# Nanobody mutations against an Aliivibrio DUF559 protein

The target was the DUF559 domain-containing protein from Aliivibrio.

Target sequence: MTLIYNKSKHKTLRQKLRSEVPTAERVLWNKLRRNQLNVKFRRQYGIGRYVCDFYNAEYKLVIELDGDSHFTPEAENYDAIRNEYMRNLGMSVLRFTNQDIMNNINGVIEFILIHIDQLKSE

Starting nanobody, numbered sequentially along the chain: EVQLVESGGGLVQPGGSLTLSCAASGFTVSINVAAWYRQAPGKKRELVAGVVSAGNKLYMDSVKGRFTISRDNAKNSVYLQMNSLRAEDTAVYYCAALIGDEDPRVYWGQGTLVTVSS

All structures here were computed, so every effect on binding is a prediction rather than a measurement.

## The CDR loops and the target's helix and strand

The first design put isoleucine in place of Leu98 and leucine in place of Glu102, both in the binder's CDR3, and predicted affinity fell sharply. Leu98 had rested against the target's helical Glu110 and Ile114. In a shifted pose, Ile98 met target Leu94 and Phe111 instead, and binder Leu47 lost Phe111. Glu102 had lacked a steady partner, and Leu102 only grazed target Arg87. This design could not separate the two mutations.

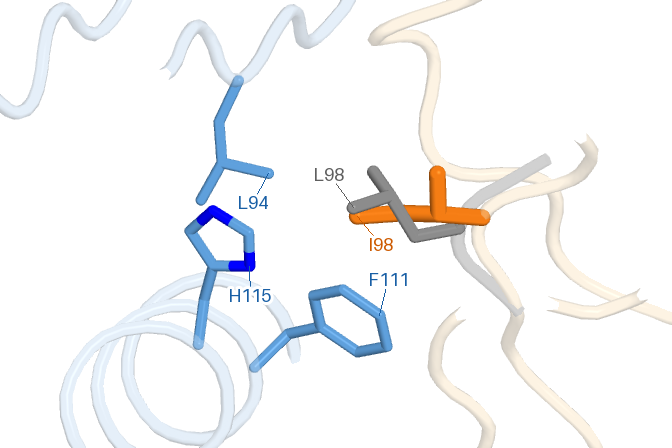
Isoleucine (orange) in place of Leu98 (gray) near target Leu94, Phe111 and His115 (blue), with the old binder laid onto the new pose. Dashes in these pictures mark polar contacts in a single prediction; a bond that most other predictions lack is treated as absent in the text.

Tyrosine in place of Leu58, in CDR2, was predicted to destabilize the complex. The leucine had lain against target Phe96 and Phe111, whereas the tyrosine leaned on target Asp100 and hydrogen-bonded to it. Binder Ala35 also lost Phe111. The polar contact apparently did not repay the lost nonpolar packing.

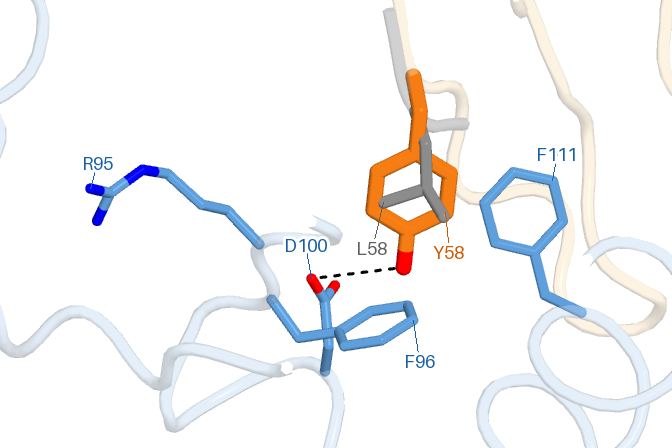
Tyrosine in place of Leu58, with target Arg95, Phe96, Asp100 and Phe111.

With valine in place of Leu58 and tyrosine in place of CDR3's Val106, predicted binding was far weaker. In the baseline, Leu58 covered target Phe96 and Phe111, and Val106 met Ile114 and Asp117. The variant could not be placed reliably, leaving no new contacts to interpret.

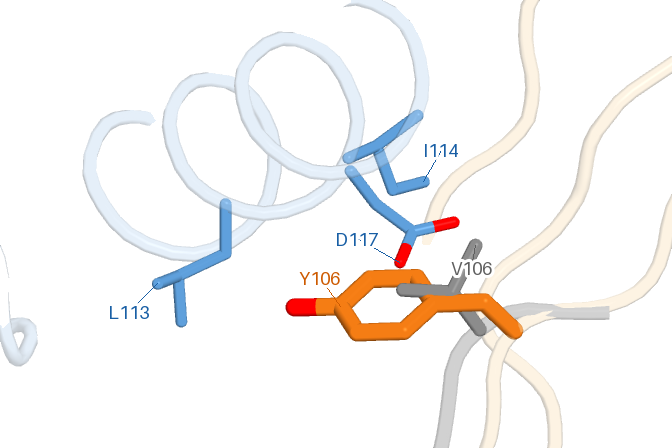
Tyrosine in place of Val106, with target Leu113, Ile114 and Asp117.

Tyrosine in place of Asn32 in CDR1, together with leucine in place of Ala54 in CDR2, made the modelled interaction much weaker. Position 32 still only brushed target Glu110, while Leu54 pressed on the target's loop residue Asn104, which alanine had hardly reached. The pose moved and binder Ala35 lost target Phe111, suggesting that added bulk at the rim disturbed the central fit.

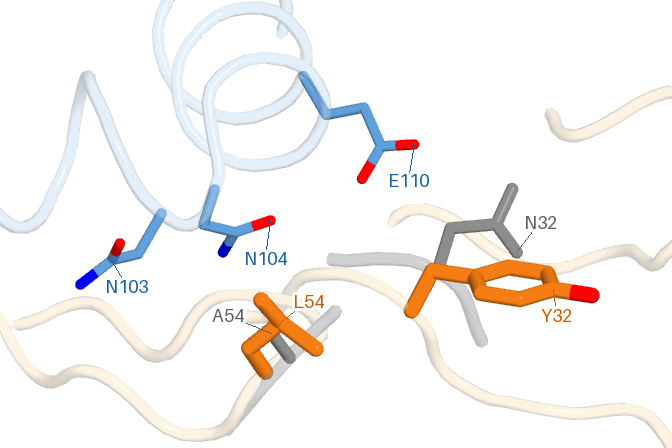
Leucine in place of Ala54 and tyrosine in place of Asn32, with target Asn103, Asn104 and Glu110.

Methionine in place of Ala34, in CDR1, was predicted to destabilize the complex severely. The alanine had made only marginal contact with target Phe111 and Ile114, and the variant had no dependable pose. This position usually points into a nanobody's core, so a longer side chain may have disturbed the binding face from within.

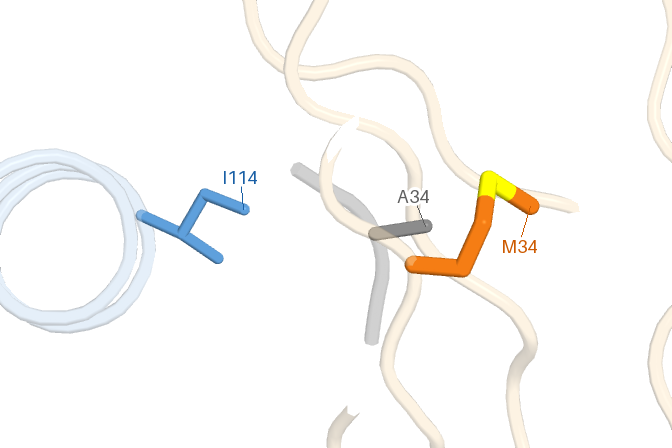
Methionine in place of Ala34, with target Ile114.

The next design carried arginine in place of CDR1's Val33 and tyrosine in place of Val106, and predicted affinity fell steeply. Val33 had sat against target Glu110, Phe111 and Ile114, and Val106 against Ile114 and Asp117. No trustworthy pose emerged. Either large side chain could have crowded the helix where a compact valine had fitted.

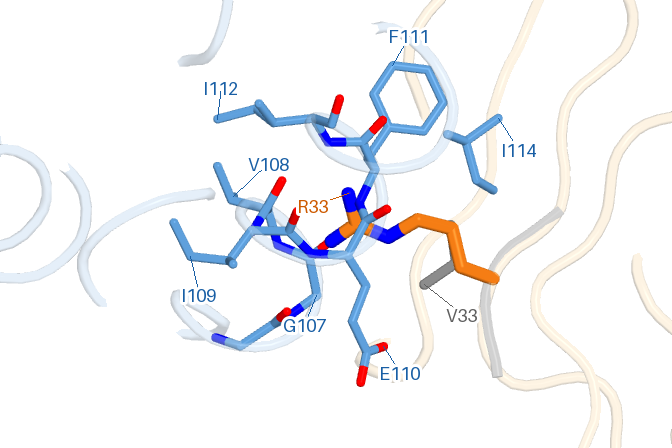
Arginine in place of Val33, laid onto the earlier design's pose, with target residues including Glu110, Phe111 and Ile114.

Lysine in place of Asn32 and serine in place of Ala54 left predicted binding much weaker. The original residues had skimmed target Glu110 and Asn104, respectively. The binder now adopted a different pose, with Lys32 against target Gln118 and salt-bridged to Glu122, and Ser54 just reaching Gln118 and Ser121. The salt bridge seemed a poor exchange for the original arrangement.

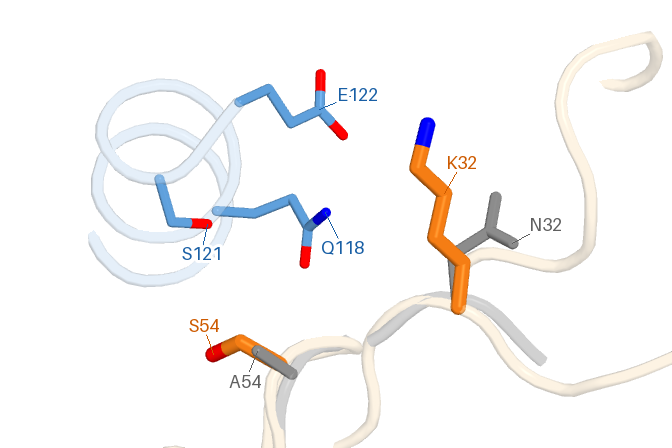
Lysine in place of Asn32 and serine in place of Ala54 near target Gln118, Ser121 and Glu122, with the old binder laid onto the new pose.

## CDR3 beside target Ile114

Isoleucine in place of Leu98, on its own, was predicted to stabilize the complex, and this design became the baseline. Both side chains lay against target Glu110 and Ile114, so the contacts did not explain the gain, although branching nearer the backbone may have suited the helix surface. The result suggested that the first design had suffered from Leu102, alone or in combination with Ile98.

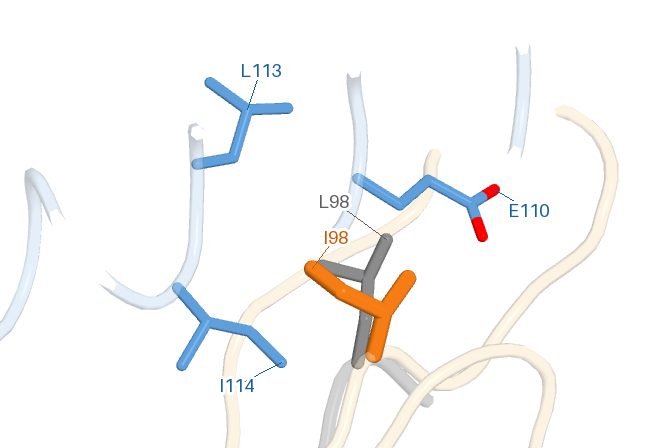
Isoleucine in place of Leu98, with target Glu110, Leu113 and Ile114.

With asparagine in place of Val106, the modelled interaction got far weaker. Valine had contacted target Ile114 and Asp117, and the variant could not be positioned with confidence. Asparagine is similar in size but costly to bury without hydrogen-bond partners, so this site probably needed a nonpolar side chain. The earlier tyrosine designs were also consistent with a preference for a small, nonpolar one.

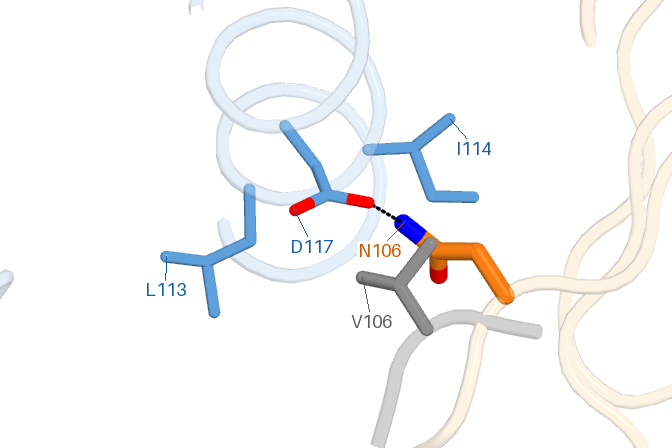
Asparagine in place of Val106, with target Leu113, Ile114 and Asp117.

## Around target Asp100, Asn104 and Glu110

CDR2 next received isoleucine in place of Val52 and serine in place of Asn56, and predicted affinity rose. Ile52 kept valine's contacts with target Gly107, Val108 and Phe111 and also reached Phe96, although a backbone hydrogen bond to Asn104 disappeared. Ser56 still hydrogen-bonded to target Asp100, without asparagine's packing there, and binder Val33 lost target Ile114. Fuller coverage of the nonpolar patch was a plausible cause, but neither mutation was tested alone. Both joined Ile98 in the baseline.

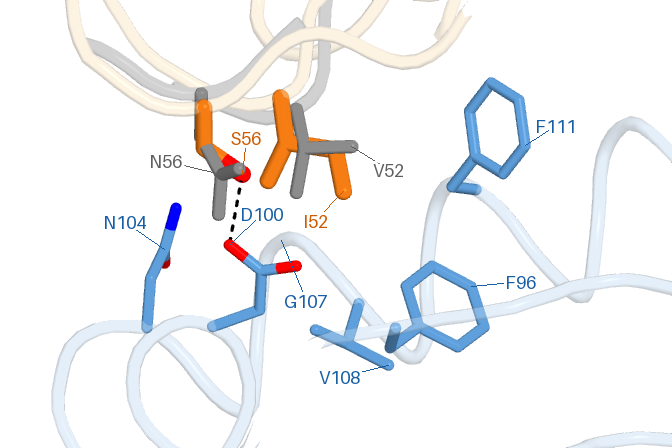
Isoleucine in place of Val52 and serine in place of Asn56, with target Phe96, Asp100, Asn104, Gly107, Val108 and Phe111.

Tyrosine in place of Ser56 and asparagine in place of Ile98 were predicted to destabilize the complex greatly. Tyr56 lay against target Asp100 without serine's hydrogen bond, and Asn98 scarcely reached Glu110 and Ile114, which isoleucine had covered. Binder Val33 regained target Ile114, but binder Asp101 came near the like-charged target Glu110. The lost bond, looser packing and repulsion could each have contributed.

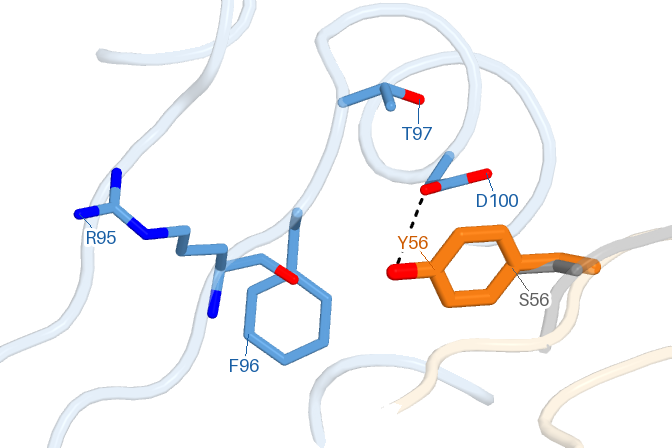
Tyrosine in place of Ser56, with target Arg95, Phe96, Thr97 and Asp100.

Leucine in place of Asn32 gave weaker predicted binding. The slight contact with target Glu110 gave way to a backbone hydrogen bond to Asn104 as the pose shifted. Binder Leu47 picked up target Ile114 and Gln118, and binder Ser53 bonded to Asp100. However, binder Val33, Ala35 and Tyr37 lost Glu110, Phe111 and Ile114, respectively, which appeared to outweigh those additions.

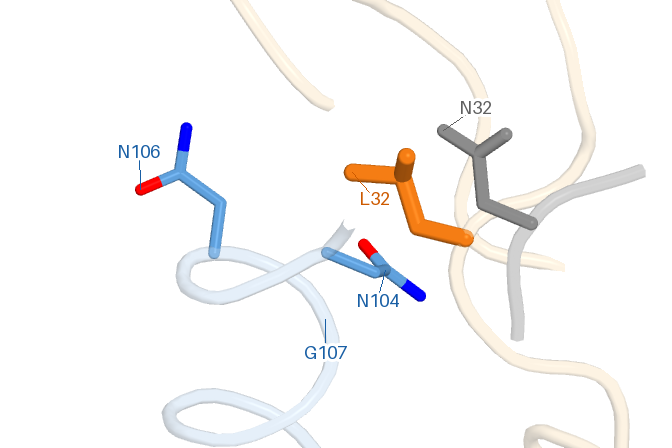
Leucine in place of Asn32 near target Asn104, Asn106 and Gly107, with the old binder laid onto the new pose.

## The base of CDR3

With valine in place of Ile98, predicted affinity was essentially unchanged, and the baseline kept isoleucine. Valine held the same contacts with target Glu110 and Ile114, while binder Asn32 gained packing and a hydrogen bond with Glu110. Valine and isoleucine both branch at the beta carbon, which fitted the idea that this shape suited the site.

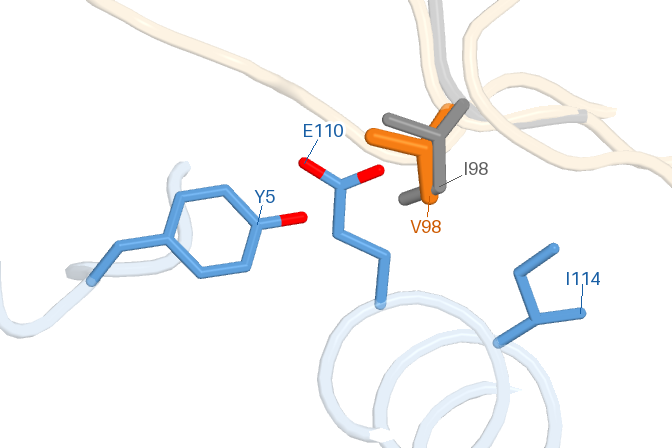
Valine in place of Ile98, with target Tyr5, Glu110 and Ile114.

Serine in place of Ala97 left the modelled interaction about as strong as before and was not carried forward. Both residues only grazed target Ile114, though neighboring Ile98 gained contact with target Leu113. A small change at so marginal a contact presumably mattered little.

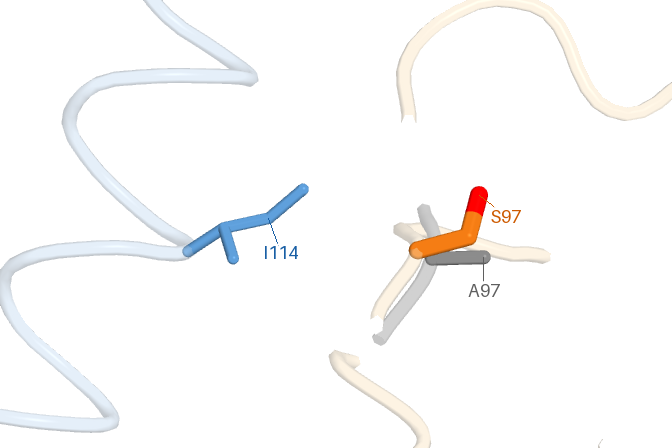
Serine in place of Ala97, with target Ile114.

## The surface surrounding target Phe96 and Phe111

Glutamate in place of Ala34 was paired with arginine in place of CDR2's Ser53, and predicted affinity fell. Glu34 lost alanine's faint contacts with target Phe111 and Ile114. Arg53 formed a backbone hydrogen bond to target Asn104, which serine had only brushed. Binder Val33, Ile52 and Ile98 gained target Ile114, Asp100 and Leu113, respectively, so the contacts did not account for the decline. A charge facing the binder's core at position 34 was one possible cause.

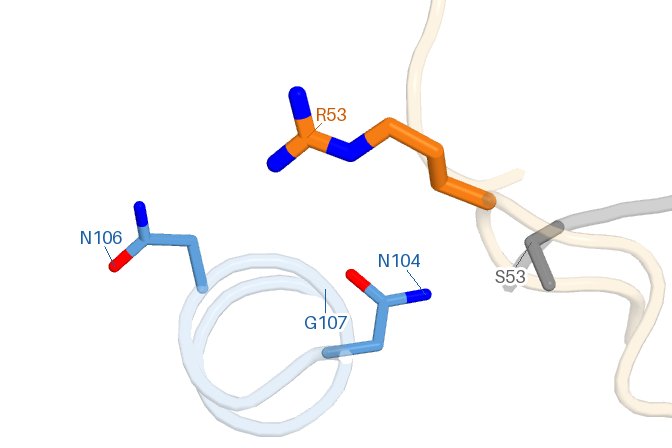
Arginine in place of Ser53, with target Asn104, Asn106 and Gly107.

Glutamine in place of Ile52 and histidine in place of Ser56 made predicted binding far weaker. In a shifted pose, Gln52 kept target Gly107 and hydrogen-bonded to Asn104 but gave up Phe96, Val108 and Phe111. His56 rested on Asn104, and the bond to target Asp100 was gone. Contacts with this loop seemed unable to replace those with the nonpolar patch and the aspartate.

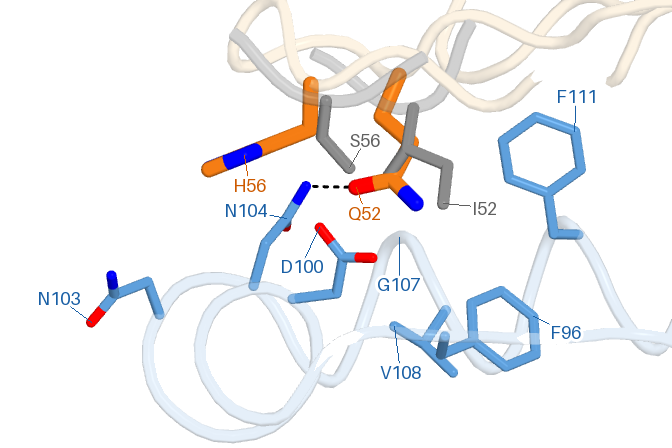
Glutamine in place of Ile52 and histidine in place of Ser56, with target residues including Phe96, Asp100, Asn104 and Phe111.

Tyrosine in place of Leu58, combined with arginine in place of Ile98, left predicted affinity about level, and the baseline stood. Tyr58 traded target Phe96 for Leu94, Phe111 and a hydrogen bond to the Val93 backbone. Arg98 preserved packing with target Glu110 and Ile114, reached Leu113 and formed a salt bridge with Glu110, as its long stem and charged tip allow. Binder Val33 regained Ile114, while Ala35 lost Phe111. Arginine may have offset a cost of tyrosine, but Tyr58 sat differently than when tested alone, so this remained uncertain.

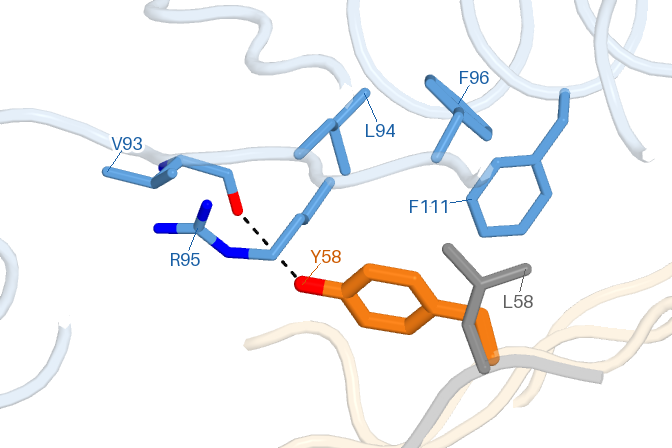
Tyrosine in place of Leu58, with target Val93, Leu94, Arg95, Phe96 and Phe111.

With leucine in place of Val33 and lysine in place of Leu58, the modelled interaction got much weaker. Leu33 retained target Gly107, Glu110 and Phe111 and added Ile114. Lys58 retained target Phe96 and added Phe111, a hydrogen bond to the Arg95 backbone and a salt bridge with Asp100. Binder Ala35 and Tyr37, however, lost their packing against Phe111 and His115, respectively. The contacts did not explain so large a drop, though crowding or the cost of burying lysine might have.

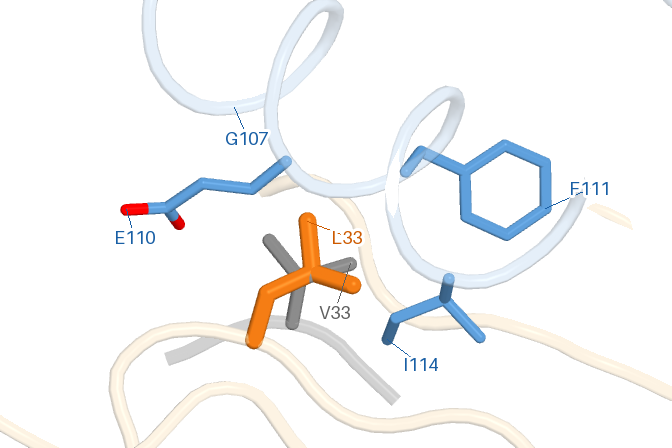
Leucine in place of Val33, with target Gly107, Glu110, Phe111 and Ile114.

## The whole interface

The best design carried isoleucine in place of Val52, serine in place of Asn56 and isoleucine in place of Leu98. Its predicted binding was far stronger than the starting nanobody's, and its interface was modelled with confidence.

Final sequence: EVQLVESGGGLVQPGGSLTLSCAASGFTVSINVAAWYRQAPGKKRELVAGVISAGSKLYMDSVKGRFTISRDNAKNSVYLQMNSLRAEDTAVYYCAAIIGDEDPRVYWGQGTLVTVSS

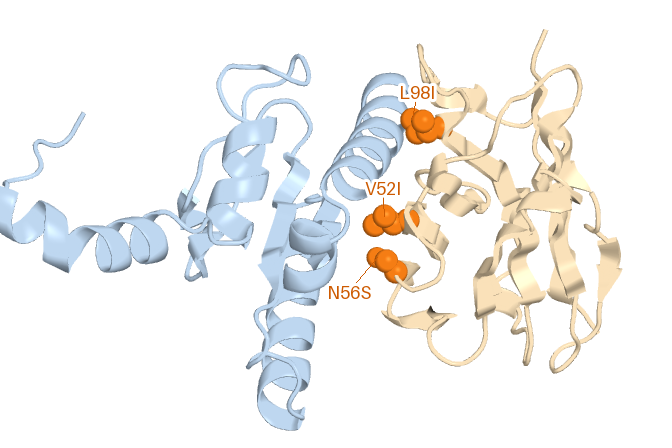
The final complex, with the target pale blue, the binder pale orange and the side chains that differ from the start as orange spheres.

The predictions favored compact, nonpolar side chains over the target's Phe96 and the helix bearing Phe111 and Ile114. On the binder, these were Val33, Ala35, Leu47, Ile52, Leu58 and Val106, with isoleucine or valine at position 98. Hydrogen bonds bordered that patch, running from the small Ser56 to target Asp100, and from framework Tyr37 and Trp108 to target His115 and Asp117. Framework Lys44 and Arg45 lay against target Glu122 and Gln118, though no framework position was varied.

The predictions disfavored enlarging binder Ala34 or replacing Asn32 or Val106 with the residues tried. Designs with larger residues at 33, rings at 56 or polar amides at 52 or 98 also fared poorly, although those mutations were tested only in pairs. New hydrogen bonds and salt bridges did not raise predicted affinity when the pose moved or binder Ala35 lost target Phe111. What the models favored was small adjustments in shape that preserved both the pose and its nonpolar center.